# Antibody variants against a predicted CoA-binding protein

The target is a predicted CoA-binding protein from Clostridiaceae.

Target sequence: MEAKDFLKYKNWVVAGDVLNEMKYAGRIYQKLNRRGYHVAGLHPKEENPSVFKSFQDLEGEDVKYEVLNLVINPTRGLEIVQDAEAYGIKMVLAQPGARSYEIQDFCVKHGMEYVEGCTLVELSY

Starting antibody Fv, numbered sequentially along each chain: VH: QVQLVQSGAEVKKPGASVKVSCKASGYTFTDYNMNWVRQAPGQGLEWMGEIRPKDGKTYYDEKFQGRVTMTRDTSISTAYMELSRLRSDDTAVYYCARFVVTIEELEAYWGQGTTVTVSS VL: DIQMTQSPSFLSASVGDRVTITCRASQSVLNRLAWYQQKPEKAPKRLIYKNIPDGSGVPSRFSGSGSGTEFTLTISSLQPEDFATYYCQQRGRRTYTFGQGTKLEIK

Structure prediction before any mutation:
């Protein structure tokens, strides 16, 4: 699958600093919402209750999330991807700066689609 | 079609407890959280807490911590809210609600409400 | 915890008027905000979630806008059936918070 193929799925998690509209995570979150996607923000260190800290927190959402967009450093990204696997995420899109061999290897070994791409580019229309 | 049917009105004395039931139908009960909201006469909506029917986990608003207990029985698709040590200012309509948006169901669903009157 | 404040608390308007109701959050709620309508002695009805109408039954005169900390519900041409109390609602990780409500009455 390519990055554009993930846009067919409507339920996304953006892992990163989604409250900062000047950063890629914030810009991606806002653009996905404007395009009619169901988007949750996730960051393990965020204290604002509108951002989720883990996939266990997402169990309270009545939407089953399908795509994980990594916009966070790869060390935290790997932990998040492991959590995402347990939740049932099958599609991981890694932004520049969020990529690592360890993340890719984990996804491959666990039957998850791992794609390197840029969500803002795929949403340019 | 989703339905949430609540138990009937209750009249209680201060210091008693009340347990309100909410029977769900038209969907898979364990797939969606159940919320409880109350509304005192002439007042706004007040969220009390939620229960996850799959495992029974609960999250309560701070105001009700220590007095509210939310439970469920998955075999009969029913959620319960129990409020203890009632006071006169607990007089309200109590609603169960499923705050859900799906592609096929674009509405939140509410029970009909249960009036609880606390008077001496 | 996130506090939600609506303004105005009370609004008097005529049929055909354009009305706006504002909801302000104490910190960003991103776009996770709903608008509810409640008529006397009825359960609330969700009109809008994430600025999107909550189904085909919501009249097109209702629209939502905003993000972050400030949100607006607009009724473009008020109808007799629109006189009701309106609430905003946000969802955090494990809690919901309602605004205090805006009562819309006929002038």

Every structure and outcome here is computed, and none is measured in an experiment.

1. What happens when the starting design takes light-chain I52R and R94Y together? Predicted affinity is higher, and this variant becomes the parent, the design on which further mutations are made. In CDR-L2, Ile52 has no steady contact, whereas the longer, polar arginine hydrogen-bonds to the backbone of target Asn33. In CDR-L3, Arg94 forms a salt bridge with target Asp57, while tyrosine hydrogen-bonds to that aspartate and rests against it. Either mutation, or both, could account for the gain.

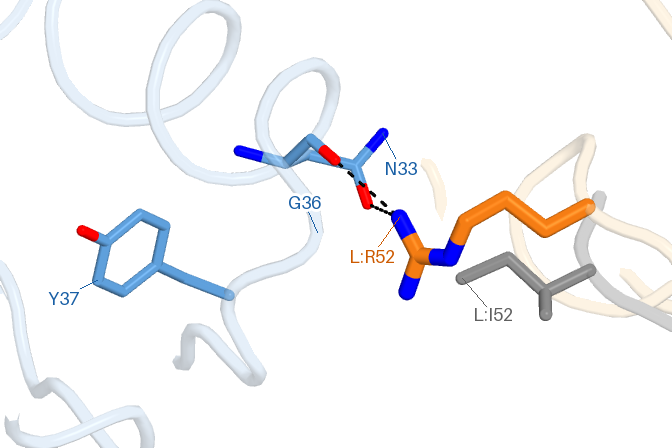
Light-chain I52R is shown with the old side chain in gray, the new one in orange, and target Asn33, Gly36 and Tyr37 in blue. Dashes in these pictures mark polar contacts in a single prediction; the text goes by what most predictions agree on, which may be fewer bonds.

2. How does heavy-chain T102G, which removes a side chain from CDR-H3, fare? It outperforms the parent in silico and is carried forward. Threonine only grazes target Asp62 and Val63, and glycine is just as loosely associated with target His38 and Val63. Next door, however, heavy-chain Val101 now settles against target Val63. Glycine allows backbone shapes that a branched threonine resists, so it may help the loop fit.

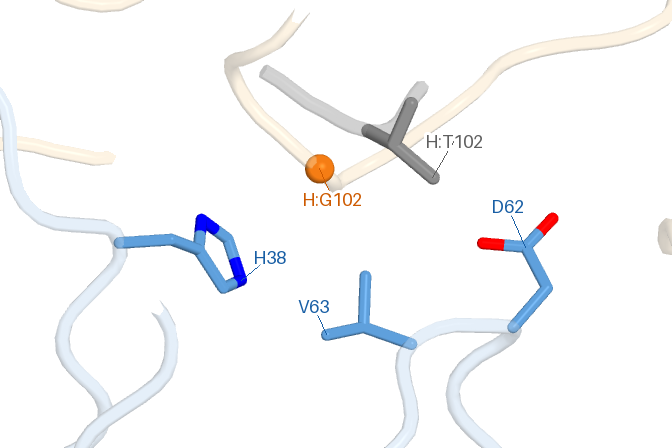
Heavy-chain T102G is shown with target His38, Asp62 and Val63.

3. What does another glycine in that loop, heavy-chain L106G, do? The variant ranks higher and becomes the parent. Neither leucine nor glycine makes steady contact with the target, so contacts at this position do not explain the result. Elsewhere, heavy-chain Asn33 gains close contact with target Asp62, which suggests an indirect effect on how the loops sit.

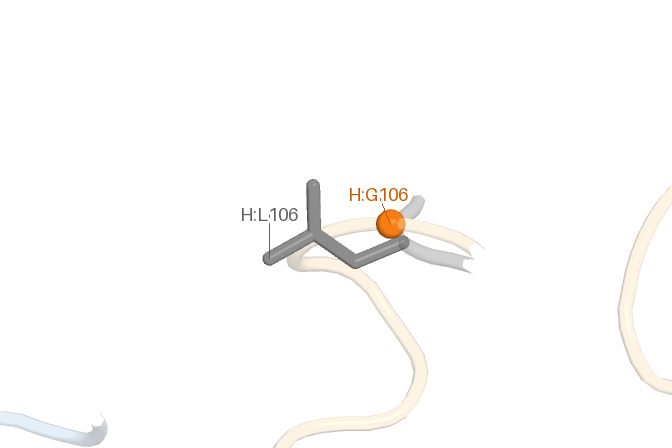
Heavy-chain L106G is shown with no target residue near enough to draw.

4. How does the model respond to light-chain Y94H in CDR-L3? Predicted affinity is lower, so the parent keeps tyrosine. Histidine still hydrogen-bonds to target Asp57, but its smaller, more polar ring no longer lies against it. Heavy-chain Asn33 also loses its hold on target Gly60 and Asp62. New contacts appear, including a hydrogen bond from light-chain Gln27 to target Asn48, but they apparently do not make up the difference.

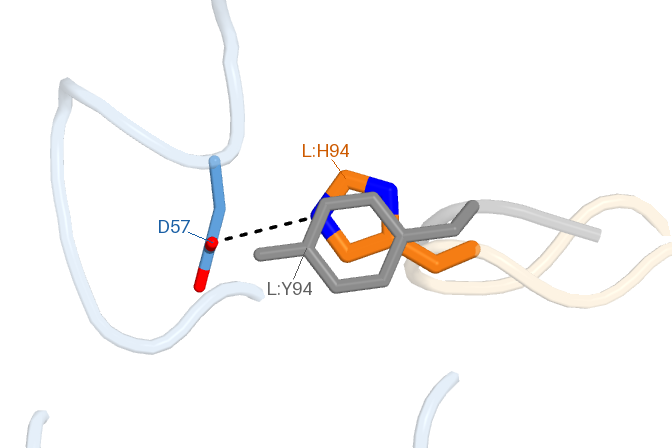
Light-chain Y94H is shown beside target Asp57.

5. What comes of pairing heavy-chain E104T with light-chain K50L? The pair is predicted to be tolerated, ranking about level with the parent, and is not kept. In CDR-H3, Glu104 only brushes target Lys10, and threonine has no steady partner. In CDR-L2, lysine skims target His38 and Val39, while leucine skims target Asn33 and His38. Heavy-chain Ile103 gains contact with target Tyr37, without a net benefit. Both charges seem peripheral, although opposing effects could cancel.

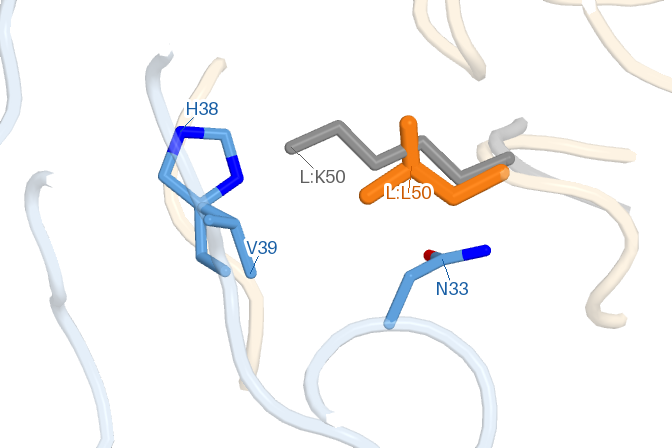
Light-chain K50L is shown with target Asn33, His38 and Val39.

6. What if light-chain Y94F takes away just the tyrosine's hydroxyl? Predicted affinity is essentially unchanged, and the parent stays. Phenylalanine gives up the hydrogen bond to target Asp57 but still lies against that residue. This complements the histidine variant, which keeps the bond, loses the packing and ranks lower. Together they suggest that the six-membered ring matters more here than the hydrogen bond.

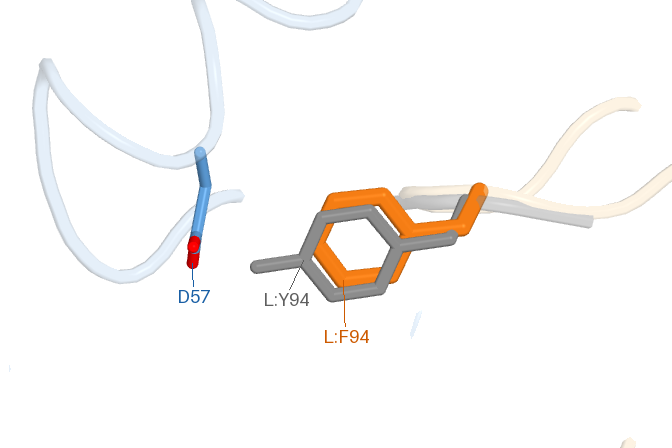
Light-chain Y94F is shown beside target Asp57.

7. Where does light-chain L30Y, in CDR-L1, rank? It falls far below the parent and is dropped. Leucine nestles among target Val18, Leu19 and Tyr29, a hydrophobic patch. Tyrosine keeps contact with target Tyr29 but otherwise turns to target Gln30 and Asn33, hydrogen-bonding to the glutamine's backbone. Neighboring light-chain Asn31 also loses its contacts with target Tyr29. The longer ring probably cannot fit where leucine does, and a new hydrogen bond seems poor compensation.

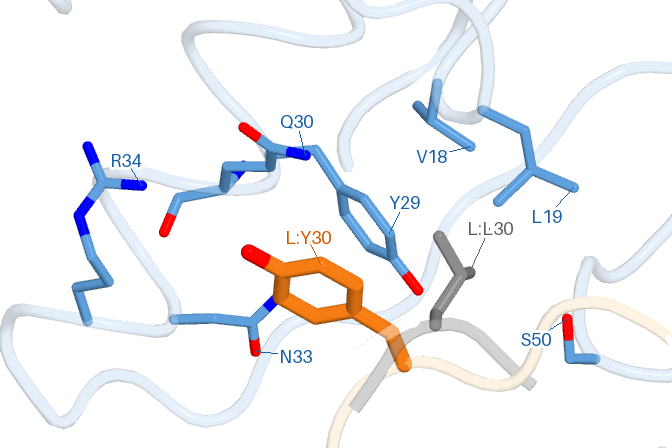
Light-chain L30Y is shown with target residues including Val18, Leu19, Tyr29, Gln30 and Asn33.

8. What is the effect of light-chain R93A in CDR-L3? By the model, this variant is less likely to bind, so arginine stays. Arg93 hydrogen-bonds to the backbone of target Glu46, Asn48 and Val51 and lies along target Pro49, Phe52 and Lys53. Alanine retains the backbone-to-backbone bond with target Pro49 and touches target Val51 and Phe52, but cannot supply the side-chain bonds. Some heavy-chain contacts shift as well. Arginine's grip on this target loop appears to outweigh any repulsion from the nearby target Lys53.

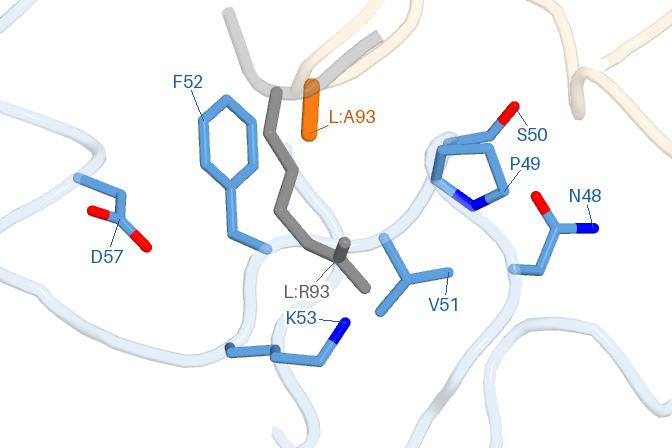
Light-chain R93A is shown with target Asn48 through Lys53 and Asp57.

9. What follows when light-chain G92A adds a methyl group one position earlier? The mutation is predicted to be severely damaging and is not kept. Glycine scarcely meets target Pro49, while alanine presses against it. Light-chain Gln27 gains a hydrogen bond to target Asn48, but heavy-chain Asn33 loses its contacts with target Asp62, and heavy-chain Arg52 its bond to the backbone of target Glu59. The methyl may alter the loop's shape or nudge the antibody out of position, so added contact need not mean a better fit.

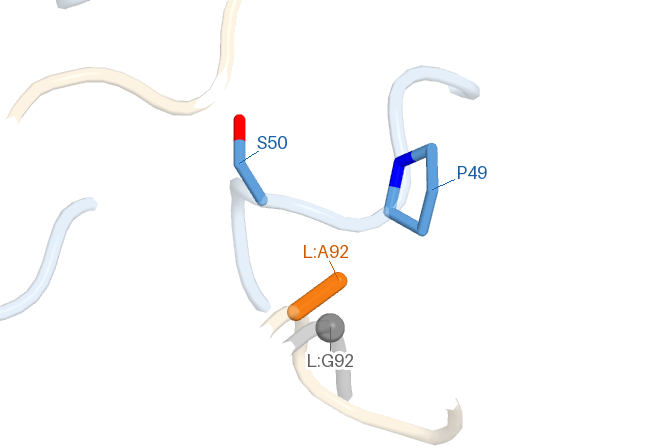
Light-chain G92A is shown with target Pro49 and Ser50.

10. How do light-chain R32Y and Y94R perform together? They underperform by a wide margin in silico, and the parent stands. In the parent's CDR-L1, Arg32 lies against target Phe52 and forms a salt bridge with target Glu61, while light-chain Tyr94 engages target Asp57. The model cannot place the variant reliably, so its contacts are unknown. Since the starting design accommodates light-chain Arg94, losing Arg32 is the likelier cause, though this pair does not isolate it.

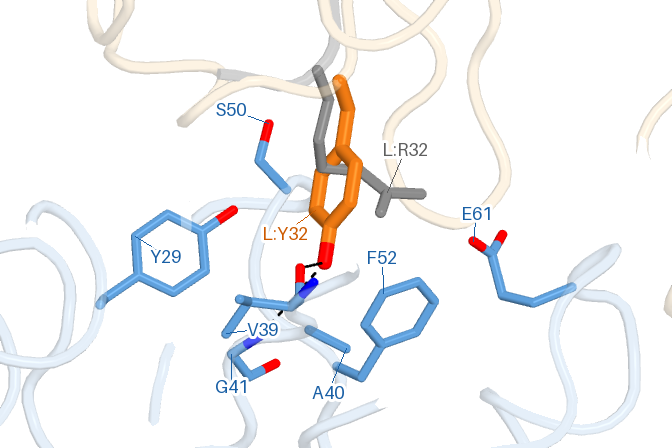
Light-chain R32Y is shown with target residues including Tyr29, Ser50, Phe52 and Glu61.

11. What does heavy-chain Y32F do in CDR-H1? It ranks about the same as the parent, which is retained. Tyrosine and phenylalanine both make only glancing contact with target Asp62, and nothing else at the interface changes. The hydroxyl therefore seems to contribute little at this position.

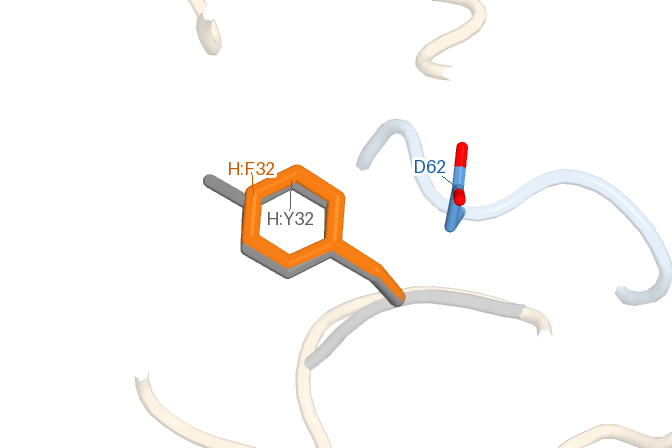
Heavy-chain Y32F is shown beside target Asp62.

12. And what about its neighbor, with heavy-chain N33L? Predicted affinity is much lower, and the mutation is discarded. Asparagine hydrogen-bonds to the backbone of target Gly60, and it sits against target Asp62 while bonding to it through its own backbone. Leucine merely rests on target Gly60, and light-chain Arg93 also loses its bond to target Glu46. Although similar in size, leucine lacks the amide that probably holds this part of CDR-H1 against the target's polar backbone.

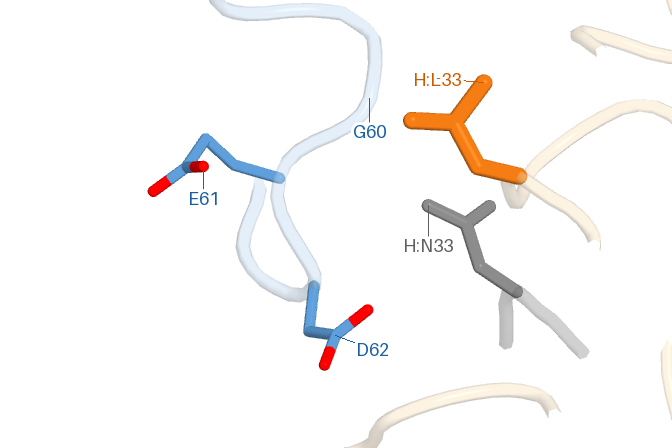
Heavy-chain N33L is shown with target Gly60, Glu61 and Asp62.

13. What results from combining heavy-chain R52Y with light-chain N31F? The model finds this variant about as likely to bind as the parent, so it is not adopted. In CDR-H2, tyrosine loses the arginine's hydrogen bond to the backbone of target Glu59 and finds no steady replacement. In CDR-L1, Asn31 touches and hydrogen-bonds to target Tyr29 and Asn33, whereas phenylalanine spreads across target Tyr29, Gln30, Asn33 and Arg34 without those bonds. Both mutations may be neutral, or one may offset the other.

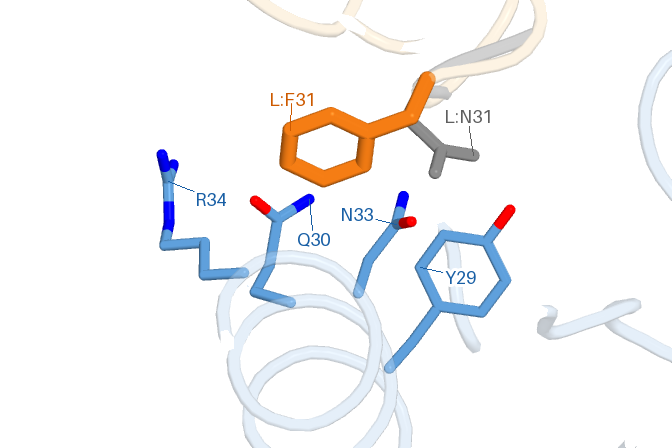
Light-chain N31F is shown with target Tyr29, Gln30, Asn33 and Arg34.

14. How does light-chain R91Y, in CDR-L3, compare with the parent? It ranks far lower and is set aside. Arg91 forms a salt bridge with target Glu61, the same glutamate that light-chain Arg32 engages. With tyrosine, the model settles on no trustworthy arrangement of the complex, so new contacts cannot be read. A neutral ring cannot replace the charge pairing, which is a plausible reason for the drop.

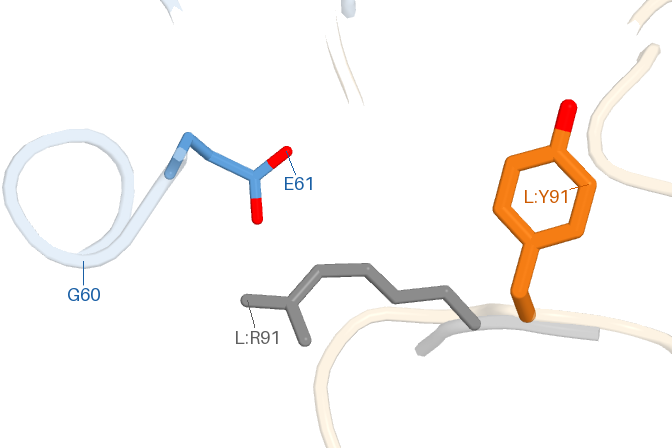
Light-chain R91Y is shown with target Gly60 and Glu61.

15. What happens with light-chain R32W on its own? By the model, the variant is far less likely to bind, and the parent is unchanged. Tryptophan hydrogen-bonds to target Tyr29 and fits against target His38, Ala40 and Phe52. However, the arginine's salt bridge with target Glu61 is gone, as is the bond from light-chain Arg93 to target Glu46. Read alongside the R32Y pair and R91Y, this suggests that aromatic bulk cannot substitute for positive charge beside that glutamate at target position 61.

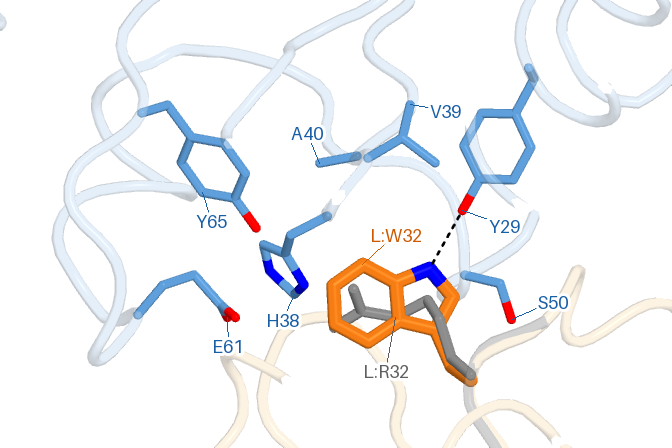
Light-chain R32W is shown with target residues including Tyr29, His38, Ala40 and Glu61.

16. What results from combining heavy-chain E105Y with light-chain N31F? The pair is predicted to be advantageous, and both mutations are kept. In CDR-H3, Glu105 only brushes target Asn11, Asp62 and Val63, whereas tyrosine lies against target Val63 and hydrogen-bonds to the backbone of target Lys64. Light-chain Phe31 again trades the asparagine's hydrogen bonds for broader contact with the target helix. Light-chain Arg52 gains a bond to the backbone of target Arg34, while heavy-chain Val101 leaves target Val63. Removing a negative charge near target Asp62 may help, but neither mutation is tested alone, so the credit belongs to the pair.

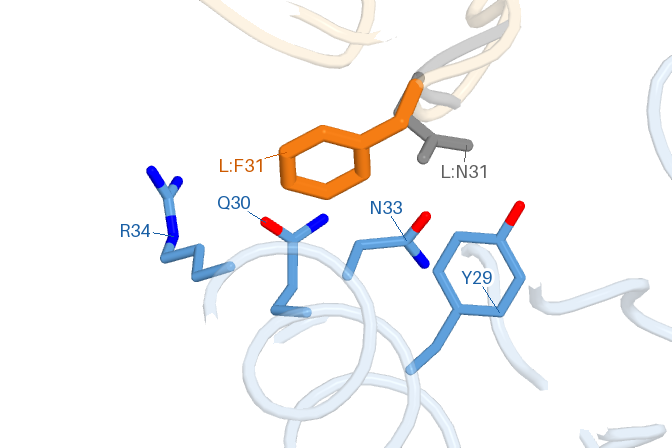
Light-chain N31F is shown in this variant with target Tyr29, Gln30, Asn33 and Arg34.

Variant 16 is the best design overall, ranking far above the start with a confidently predicted interface. It carries heavy-chain T102G, E105Y and L106G, together with light-chain N31F, I52R and R94Y.

Final sequence: VH: QVQLVQSGAEVKKPGASVKVSCKASGYTFTDYNMNWVRQAPGQGLEWMGEIRPKDGKTYYDEKFQGRVTMTRDTSISTAYMELSRLRSDDTAVYYCARFVVGIEYGEAYWGQGTTVTVSS VL: DIQMTQSPSFLSASVGDRVTITCRASQSVLFRLAWYQQKPEKAPKRLIYKNRPDGSGVPSRFSGSGSGTEFTLTISSLQPEDFATYYCQQRGRYTYTFGQGTKLEIK

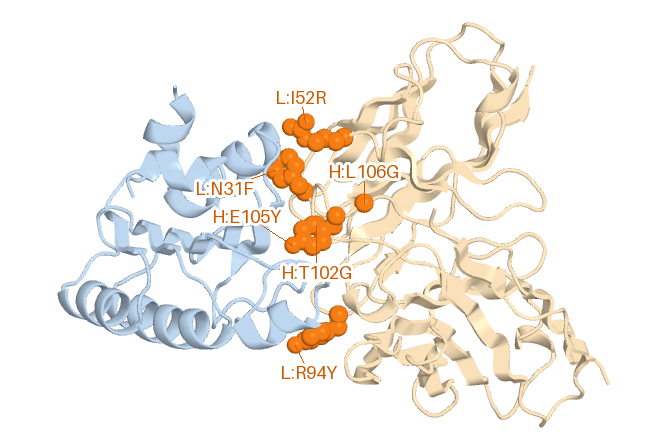
The whole final complex is shown with the target in pale blue, the antibody in pale orange, and side chains that differ from the start as orange spheres.

The predictions favor a binder that meets the target's acidic stretch with well-placed charged and polar groups. Light-chain Arg32 and Arg91 pair with target Glu61, and heavy-chain Asn33 hydrogen-bonds to target Gly60 and Asp62. Along the target loop around Pro49, they favor the long, hydrogen-bonding side chain of light-chain Arg93, with glycine beside it at position 92. The hydrophobic patch around target Leu19 and Tyr29 suits the aliphatic light-chain Leu30.

Around that core, the model prefers tyrosine or phenylalanine at light-chain 94, next to target Asp57, and glycines at heavy-chain 102 and 106, which probably act through loop shape. Light-chain Phe31 and Arg52 on the target helix and heavy-chain Tyr105 at target Val63 belong to favored combinations, although their separate contributions are unknown. Heavy-chain 32 accepts phenylalanine, and heavy-chain 104 and light-chain 50 tolerate losing their charges together.

The predictions argue most strongly against aromatic replacements for the arginines at target Glu61, tyrosine at light-chain 30, leucine at heavy-chain 33, and even a methyl group at light-chain 92. Histidine at light-chain 94 and alanine at light-chain 93 are also disfavored. Added contact tends to fare best in the model when the core salt bridges, backbone hydrogen bonds and close fits stay intact.